Q: What surface does this nanobody cover on its target, a nucleoside-binding protein from Rhodanobacteraceae?

Target: MSLACACLAGSLGTAVAGDWDSSNVQLLYGHGFDDRYTGANSGGGGLATFTFETLSVRDWGDSFLFVDVNGGRLVDFDGDRRDRSTQVYAEWQPRLRLGRGDMDAGALRAVYLASQINAGDDGFRAGLIGFGADFALPGFTAFGANLYWRDDTVNRPTAQLTVFWSAVLGDADSGWSSEGFLDLAGTDRDGTDVVFQPRLLNDVGRGLGGRPGRWYAGLEWYYHRNDALAVSVPQLMLKRVLP

Starting nanobody: EVQLVESGGGLVQPGGSLRLSCAASGRTISNYALAWFRQAPGQEREFVAGISPDGAIILYADSVRGRFTNSRDNSKNTLYLQMNSLRAEDTAVYYCAANKIGYIFGVIEPEYADYWGQGTLVTVSS

Backbone model:
Amino acid sequence: MSLACACLAGSLGTAVAGDWDSSNVQLLYGHGFDDRYTGANSGGGGLATFTFETLSVRDWGDSFLFVDVNGGRLVDFDGDRRDRSTQVYAEWQPRLRLGRGDMDAGALRAVYLASQINAGDDGFRAGLIGFGADFALPGFTAFGANLYWRDDTVNRPTAQLTVFWSAVLGDADSGWSSEGFLDLAGTDRDGTDVVFQPRLLNDVGRGLGGRPGRWYAGLEWYYHRNDALAVSVPQLMLKRVLP
Amino acid sequence: EVQLVESGGGLVQPGGSLRLSCAASGRTISNYALAWFRQAPGQEREFVAGISPDGAIILYADSVRGRFTNSRDNSKNTLYLQMNSLRAEDTAVYYCAANKIGYIFGVIEPEYADYWGQGTLVTVSS
């Protein structure tokens, strides 16, 4: 069971020439969450989310970290609809580069040893280890996939596939872009767990004559589905990339 | 079909500044990822700076971080490199490169550049 607020704000792509860091904060709001089987979402109604994300790229690999703080009428896992006003969830996703310059298969640009730690304030924990790859695909400023062996506090160990991307849509001067991720993981009793969170964003600061890449506004679709639950909520989103 | 032409090179004293330009013709390059490379005598061509199509991601080699500023003006189909605090080791022929796929992290590898300029010489000498 993956918690609903895992947002991958961009690629964990590789720069061969030096260190690069990028951090941002986000505010999201959605309505129509009805997820009585997780502790992350409201029992209906609205959910506000504040997110901090940071991506570090180094010669040895990369590291992605985010923390979500959710607010709303949250439902406990046991079905008790008591008011919980806040939930905190975090993921850390370090990758160690296994090879570059050796990858001459067209689109494939790098291969990694990939790992991930997930933690929720409700006691949820997950550990993941596996392999990742970055790809140069037409239209994508970044594209990657990780294949993990996953062990968590809810299900027995299983495989997880994660795909993530960043893409410029149409003319780059229009400011439109997409980013997001797809997680596919096994479960003990609920089939395949699917978390899919594509974003459609506009560089709104650029349109007002400001520096590109600082302010984004748009939508993040929250899609989470397995045999026991189905949640599909478009969320309004604002992102500020920190200096 | 796409031609890249660098300009702005020249002789400058250590600590000085230069601004390089790379003008593209034949086709708009607004959706291309762009980069600067340099090659000193007897050395391999090395990455200097890269910039995504929308200008939101800018990459620098460690040797130039904080001294060089990479930018682009898609309305003029032009890439710029502002070089400040120049040092003798910055002496090289500087090349403009373009990747038509737009993959920002690929611009750091010269073998994946689709188009190259002719180069412009920068000499840092007292």
């Amino acid at each position: 069971m993956s918690l609903a607020c895992a947002c991958l704000a961009g690629s964990l792509g590789t720069a061969v020439a030096g260190d690069w860091d990028s951090s941002n904060v986000q505010l999201l709001y959605g309505h129509g969450f009805d997820d009585r089987y997780t502790g992350a979402n409201s029992g209906g109604g609205g959910l506000a989310t504040f997110t901090f994300e940071t991506l570090s790229v180094r010669d040895w690999g990369d590291s992605f970290l985010f923390v979500d703080v959710n607010g709303g009428r949250l439902v406990d896992f046991d079905g008790d609809r008591r008011d919980r006003s806040t939930q905190v969830y975090a993921e850390w996703q370090p990758r160690l580069r296994l090879g570059r310059g050796d990858m001459d298969a067209g689109a494939l640009r790098a291969v990694y040893l990939a790992s991930q730690i997930n933690a929720g304030d409700d006691g949820f924990r997950a550990g993941l280890i596996g392999f990742g790859a970055d790809f140069a695909l037409p239209g994508f400023t970044a594209f990657g996939a990780n294949l993990y062996w996953r062990d968590d506090t809810v299900n027995r160990p299983t495989a997880q596939l994660t795909v993530f991307w960043s893409a410029v849509l149409g003319d780059a001067d229009s400011g439109w872009s997409s980013e997001g991720f797809l997680d596919l993981a096994g479960t003990d009793r609920d089939g395949t767990d699917v978390v899919f969170q594509p974003r459609l964003l506009n560089d709104v600061g650029r349109g007002l004559g400001g520096r590109p890449g600082r302010w984004y506004a748009g939508l993040e679709w929250y899609y989470h589905r397995n045999d026991a639950l189905a949640v599909s909520v478009p969320q309004l989103m604002l992102k500020r990339v920190l200096p | 079909e796409v031609q890249l032409v660098e300009s702005g090179g020249g002789l400058v004293q250590p600590g000085g500044s230069l601004r390089l330009s790379c003008a593209a013709s034949g086709r708009t390059i607004s959706n291309y990822a762009l980069a600067w490379f340099r090659q000193a005598p007897g050395q391999e061509r090395e990455f200097v700076a890269g910039i995504s199509p929308d200008g939101a991601i800018i990459l620098y080699a460690d040797s130039v971080r904080g001294r060089f500023t990479n930018s682009r003006d898609n309305s003029k189909n032009t890439l710029y490199l502002q070089m400040n605090s120049l040092r003798a080791e910055d002496t090289a022929v500087y090349y403009c490169a373009a990747n038509k796929i737009g993959y920002i992290f690929g611009v750091i590898e010269p073998e994946y550049a689709d188009y190259w300029g002719q180069g412009t010489l920068v000499t840092v000498s007292s």

A: It covers strands and loops bearing the target's Trp20, Arg109 and Ala136 to Thr141, and reaches the helical Ala172 and Asp173. Numbering runs sequentially along each chain, not by an antibody scheme. All structures and binding effects here are model predictions, so experiments might show otherwise.

Q: How would Ala56Val, Ile104Val and Glu109Asp change the binder's engagement?

A: They greatly weaken predicted engagement. Originally, binder Ile104 in CDR3 packs against target Thr141 and shares a backbone hydrogen bond with it, Ala56 in CDR2 grazes target Gly213 and Tyr216, and Glu109 has no lasting partner. The variant cannot be placed reliably, so the cause is unclear and the starting design stays.

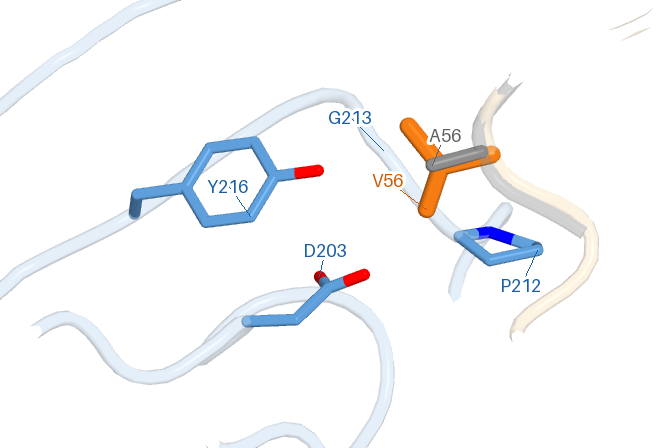
Ala56Val overlaid on the earlier pose near target Gly213 and Tyr216, with the old side chain gray, the new one orange and target residues blue. Each close-up shows one of several predicted models, with close polar atoms joined by dashes; the discussion ignores those that don't recur across predictions.

Q: Is Ala56Val with Ile58Thr and Ile108Gln a gain, a loss or neutral?

A: A large predicted loss, with no dependable pose. Before the change, binder Ile58 brushes target Trp20 and binder Ile108 rests against target Val16. Both rounds share Ala56Val, which suggests that branched valine fits poorly there, without isolating it.

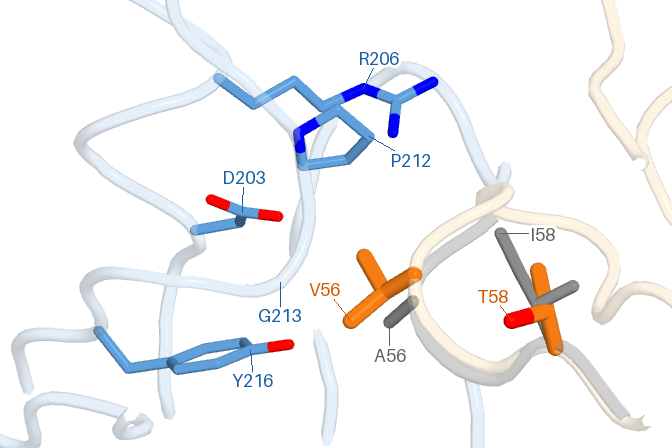
Ala56Val and Ile58Thr on the earlier pose, with target Arg206, Gly213 and Tyr216.

Q: Do Ser30Gly, Ala56Ser and Gly102Asp disrupt association?

A: Yes, modelled association is severely disrupted. All three original residues make light contacts, binder Ser30 with target Asp171 and Ala172, and binder Gly102 with target Phe140 and Thr141. Aspartate might crowd a spot suited to glycine, but there is no trustworthy new pose to show it.

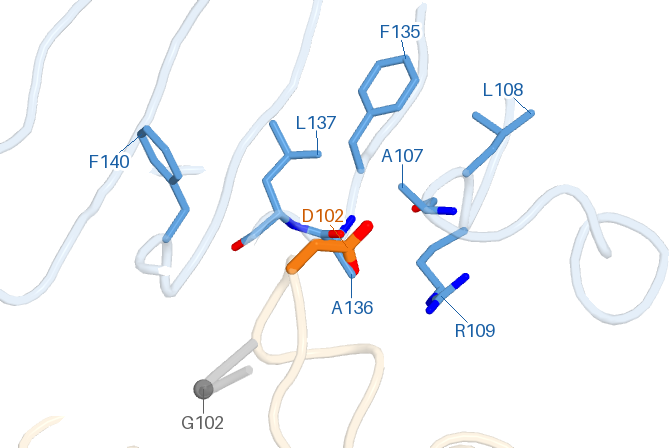
Gly102Asp on the earlier pose, near target Arg109, Ala136 and Phe140.

Q: Tell me if Gly55His, Ile58Thr and Gly106Asp compromise binding.

A: They don't; they strengthen predicted binding, and all three carry forward in the best design so far. Binder Gly106 has no stable contact, whereas Asp106 lies against target Arg109 and forms a salt bridge with it. That charge pairing is a plausible reason, though the replacements come together. Binder His55 skims target Arg206 as well as the Pro212 that glycine reaches, and binder Thr58 still brushes target Trp20.

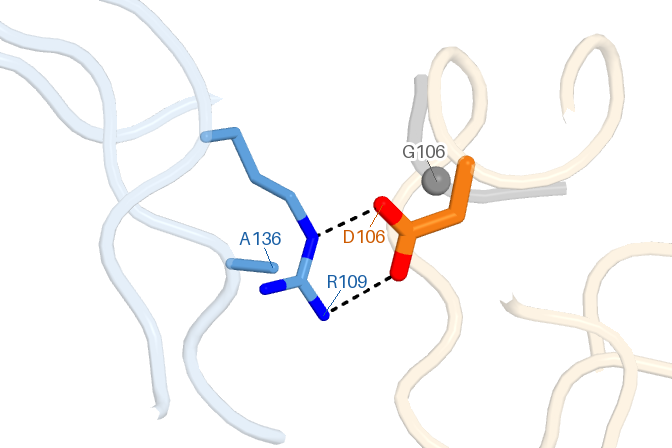
Gly106Asp with target Arg109 and Ala136.

Q: From that design, what do Pro53Met, Leu59Glu and Ile104Val do to engagement?

A: They sharply weaken it in the prediction, leaving no clear placement. Binder Leu59 packs against target Trp20, and a charged glutamate probably suits that aromatic surface poorly. Binder Pro53 only grazes target Ala172, though its ring may shape CDR2, and binder Ile104 by now has little contact with target Thr141.

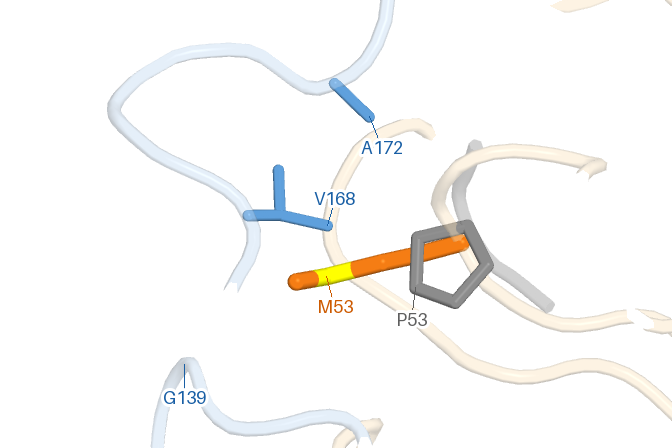
Pro53Met on the earlier pose, near target Val168 and Ala172.

Q: How would you label Ser30Ile, Asp54Thr and Asp106Glu: gain, loss or neutral?

A: A large computed loss. Binder Ser30 has only light contacts to lose, but Asp54 sits against target Val168 and hydrogen-bonds through its backbone to target Arg206. Glutamate keeps the charge of binder Asp106, yet its extra length may misalign the salt bridge. The variant's pose is too uncertain to tell.

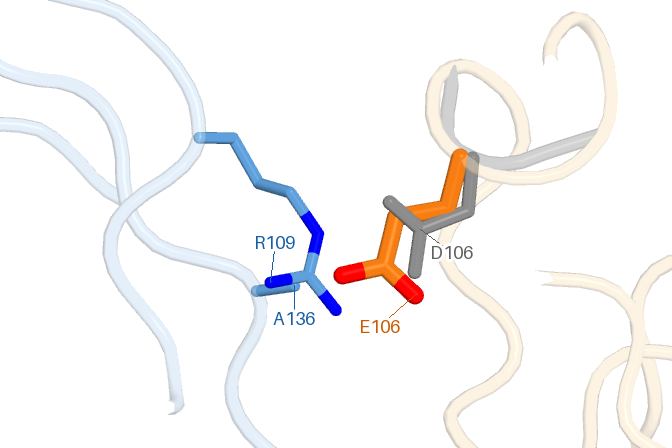
Asp106Glu on the earlier pose, beside target Arg109 and Ala136.

Q: Is association disrupted by Tyr103Met, Phe105Trp and Ile108Trp?

A: Yes, heavily, and the prediction finds no settled arrangement. In the best design so far, binder Tyr103 lies against target Arg109, Ala136, Thr141 and Ala142, while binder Phe105 meets target Val57 and binder Ile108 meets target Ala17. Methionine gives up a broad ring, and two tryptophans may be too bulky.

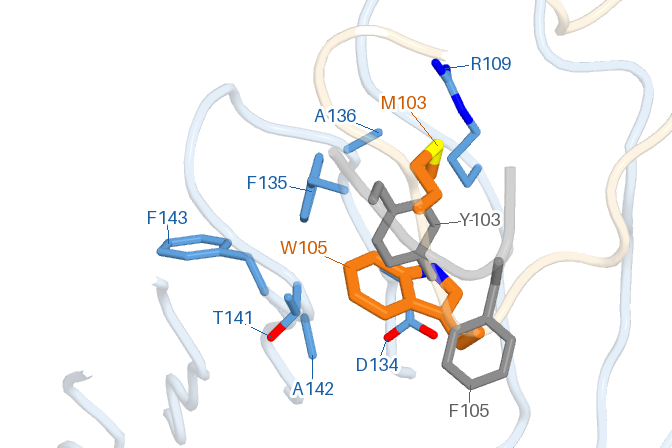
Tyr103Met and Phe105Trp on the earlier pose, with target Arg109, Ala136 and Thr141.

Q: Would Asp54Ser, Gly102Gln and Tyr103Arg compromise binding?

A: Yes, predicted binding is badly compromised. Arginine would put a positive charge where the binder's tyrosine meets target Arg109, serine offers target Val168 less surface, and glutamine adds bulk near target Phe140. These are inferences from the old contacts, since the new ones are unresolved.

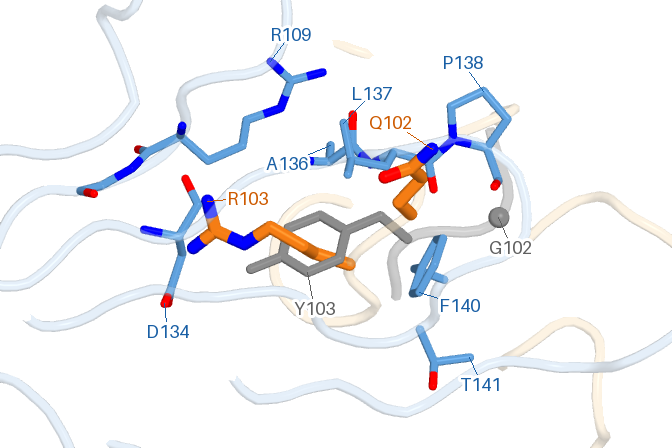
Tyr103Arg and Gly102Gln on the earlier pose, near target Arg109, Ala136 and Phe140.

Q: How does engagement respond to Asp54Gly, Gly102Asp and Tyr112Phe?

A: It is expected to fall steeply, and no reliable pose emerges. Binder Tyr112 leans on target Arg109 and hydrogen-bonds to the backbone of target Gly101. Phenylalanine lacks the hydroxyl for such a bond, but the missing side chain at binder position 54 or the added one at 102 could matter as much.

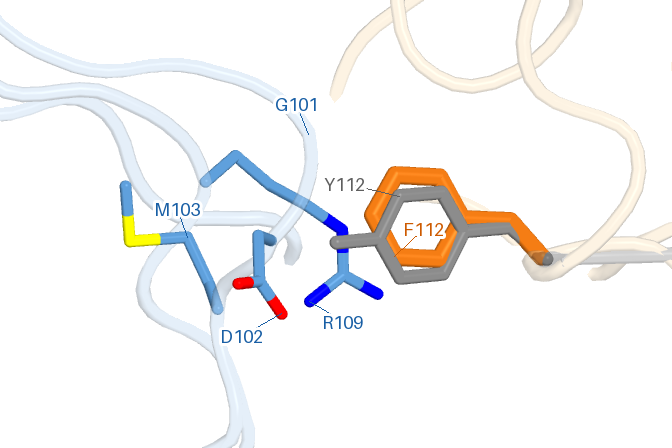
Tyr112Phe on the earlier pose, with target Gly101, Met103 and Arg109.

Q: Gain, loss or neutral for Lys100Glu, Ile108Gln and Glu109Asp?

A: A predicted gain, and all three join the best design so far. Where binder Ile108 simply packs against target Ala17, Gln108 hydrogen-bonds to that residue's backbone and rests on target Val16. An amide on a flexible stem seems well suited to this loop. Binder Asp109 picks up a faint contact with target Thr14, and position 100 has no regular partner either way. No single replacement can be credited, but Gln108 and Asp109 are tolerated here, adding suspicion to their earlier companion, Ala56Val.

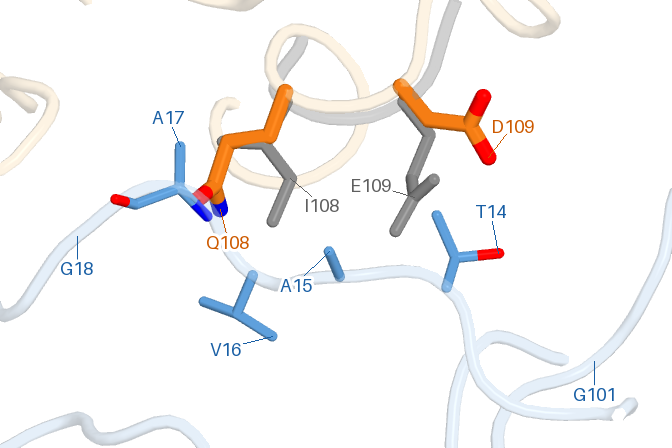
Ile108Gln and Glu109Asp with target Thr14, Val16 and Ala17.

Q: Do Ser30Thr, Pro53Leu and Gly102Lys disrupt that design's association?

A: Yes, computed association suffers greatly, with no convincing placement. Binder Ser30 now hydrogen-bonds to target Asp171, and threonine could in principle do likewise. Replacing the binder's proline and glycine, both in light contact, may instead distort their loops.

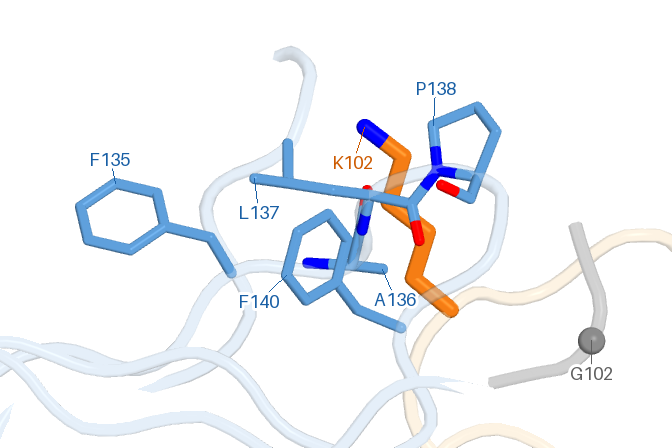
Gly102Lys on the earlier pose, near target Ala136, Pro138 and Phe140.

Q: Tell me whether Ala56Glu, Asp106Gln and Tyr112Glu compromise binding.

A: Yes, modelled binding is much poorer, and the new contacts are uncertain. Neutral glutamine cannot keep the salt bridge to target Arg109, and binder Glu112 lacks the ring that packs against target Met103 and Arg109. Binder Glu56 also brings charge where alanine skims target Trp20 and Tyr216. Any of these could contribute.

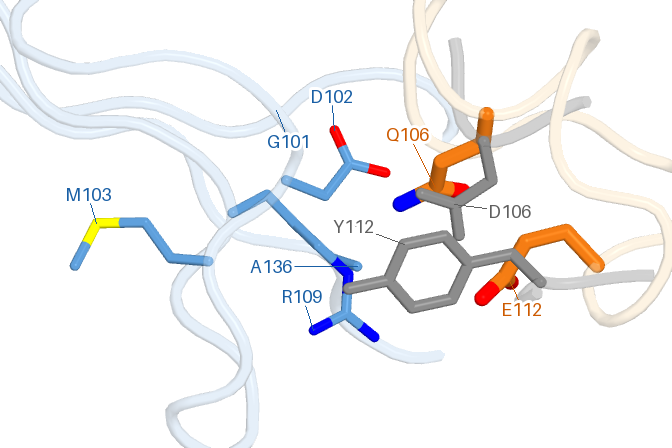
Tyr112Glu and Asp106Gln with target Met103 and Arg109.

Q: How would Asn31Val, Pro53Arg and Gly102Tyr change engagement?

A: They weaken it drastically in the prediction, leaving the pose undefined. Binder Asn31 in CDR1 hydrogen-bonds to the backbone of target Gly170 and Ala172, which valine's side chain cannot do. The other replacements put large groups at lightly touching positions that may have little room.

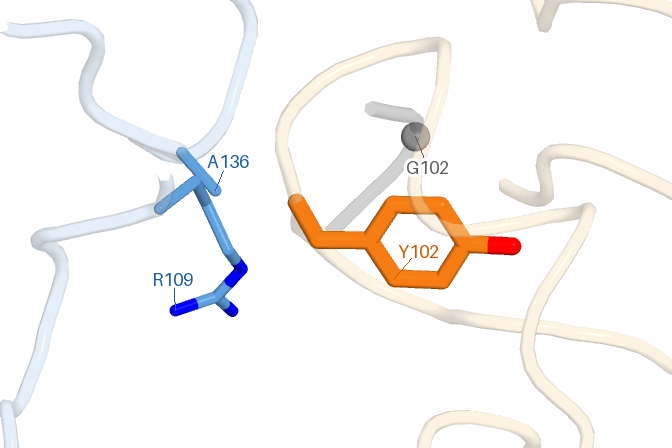
Gly102Tyr on the earlier pose, beside target Arg109 and Ala136.

Q: Which label fits Tyr103Phe, Asp106Val and Tyr112Leu: gain, loss or neutral?

A: Loss, by a wide predicted margin. All three original binder residues contact target Arg109, and this round removes a negative charge, two hydroxyls and a ring from around it. No firm pose results, which suggests that hydrophobic side chains alone serve this arginine poorly.

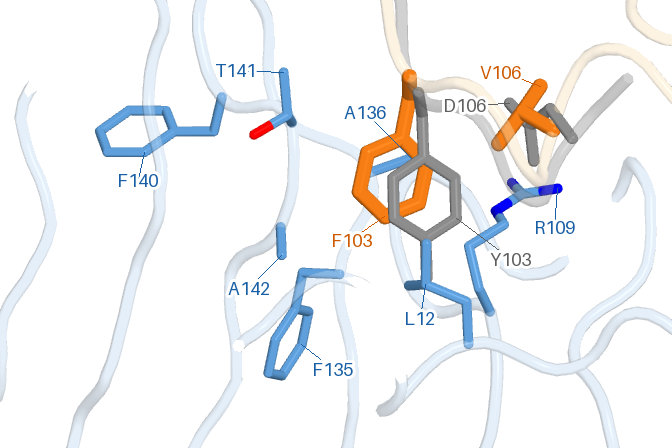
Tyr103Phe and Asp106Val with target Arg109, Ala136 and Thr141.

Q: Do Ile104Val, Val107Thr and Ala113Leu disrupt association?

A: No, predicted association improves, and all three are kept. The contacts don't explain why: binder position 104 loses its faint touch on target Thr141, and 107 and 113 have no consistent partner before or after. Valine at 104 is evidently acceptable here, despite appearing in two losing rounds.

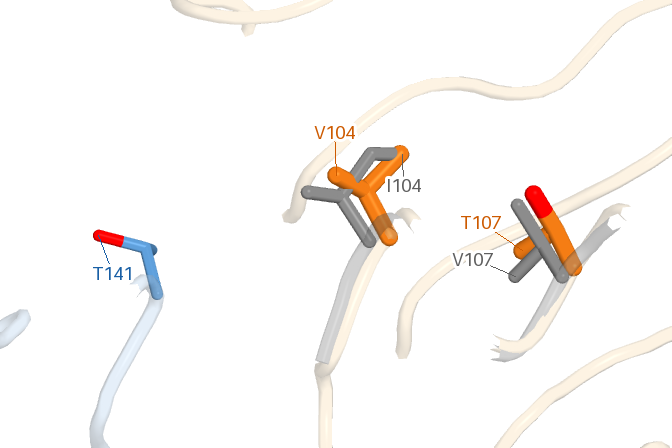
Ile104Val and Val107Thr with target Thr141.

Q: Is binding compromised by Asp54Thr, Tyr103Asp and Tyr112Ile?

A: Yes, computed binding drops severely, without a credible pose. Beforehand, binder Asp54 meets target Val168, both tyrosines pack against target Arg109, and binder Tyr112 hydrogen-bonds to the backbone of target Asp102. Another negative charge near the arginine apparently cannot offset what is removed.

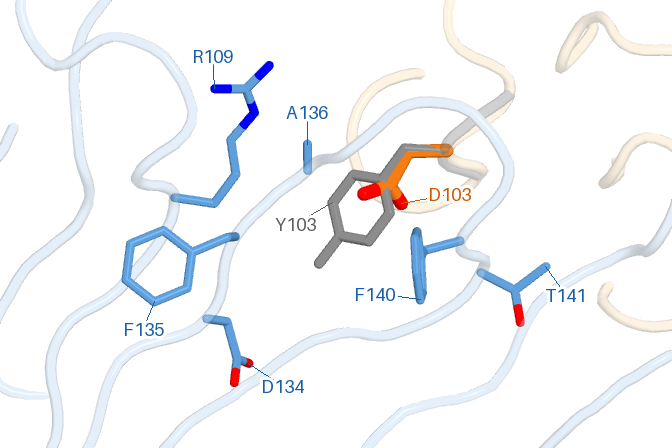
Tyr103Asp on the earlier pose, near target Arg109, Ala136 and Thr141.

Q: Which design comes out best overall?

A: The one combining Gly55His, Ile58Thr, Lys100Glu, Ile104Val, Gly106Asp, Val107Thr, Ile108Gln, Glu109Asp and Ala113Leu. It is predicted to be far better than the start, with a confidently modelled interface.

Its sequence: EVQLVESGGGLVQPGGSLRLSCAASGRTISNYALAWFRQAPGQEREFVAGISPDHAITLYADSVRGRFTNSRDNSKNTLYLQMNSLRAEDTAVYYCAANEIGYVFDTQDPEYLDYWGQGTLVTVSS

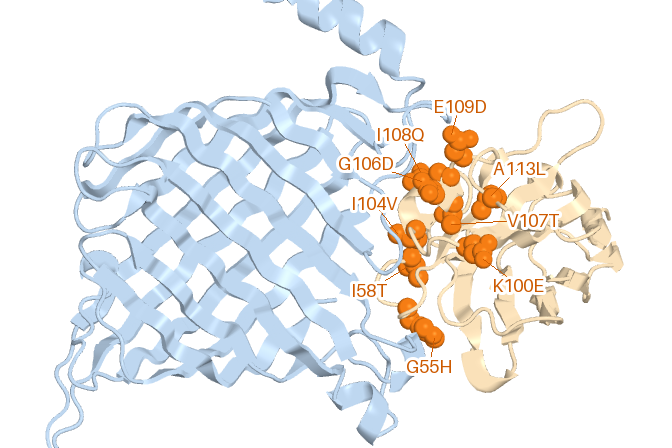
The whole final complex, with the target pale blue, the binder pale orange and side chains that differ from the start as orange spheres.

Q: What does this target want from a binder?

A: The predictions favor surrounding target Arg109 with a short acidic side chain at binder position 106 and tyrosines at 103 and 112. They favor amides that reach the target's backbone, with binder Gln108 bonding to Ala17 and Gly18, and binder Asn31 to Gly170 and Ala172. Hydrophobic side chains suit binder positions 57 and 59 against target Trp20, 101 against target Ala136 to Pro138, and 105 against target Val57. Binder Ser30 and Asn74 add hydrogen bonds to target Asp171 and Asp173, while binder Asp54 and His55 rest on target Val168 and Pro212.

The predictions argue against stripping the rings or charge from around target Arg109, and against replacing binder Pro53, Asp54, Ala56 or Gly102. Every variant altering those four fares far worse, though always alongside other replacements, so a light contact should not be read as spare room.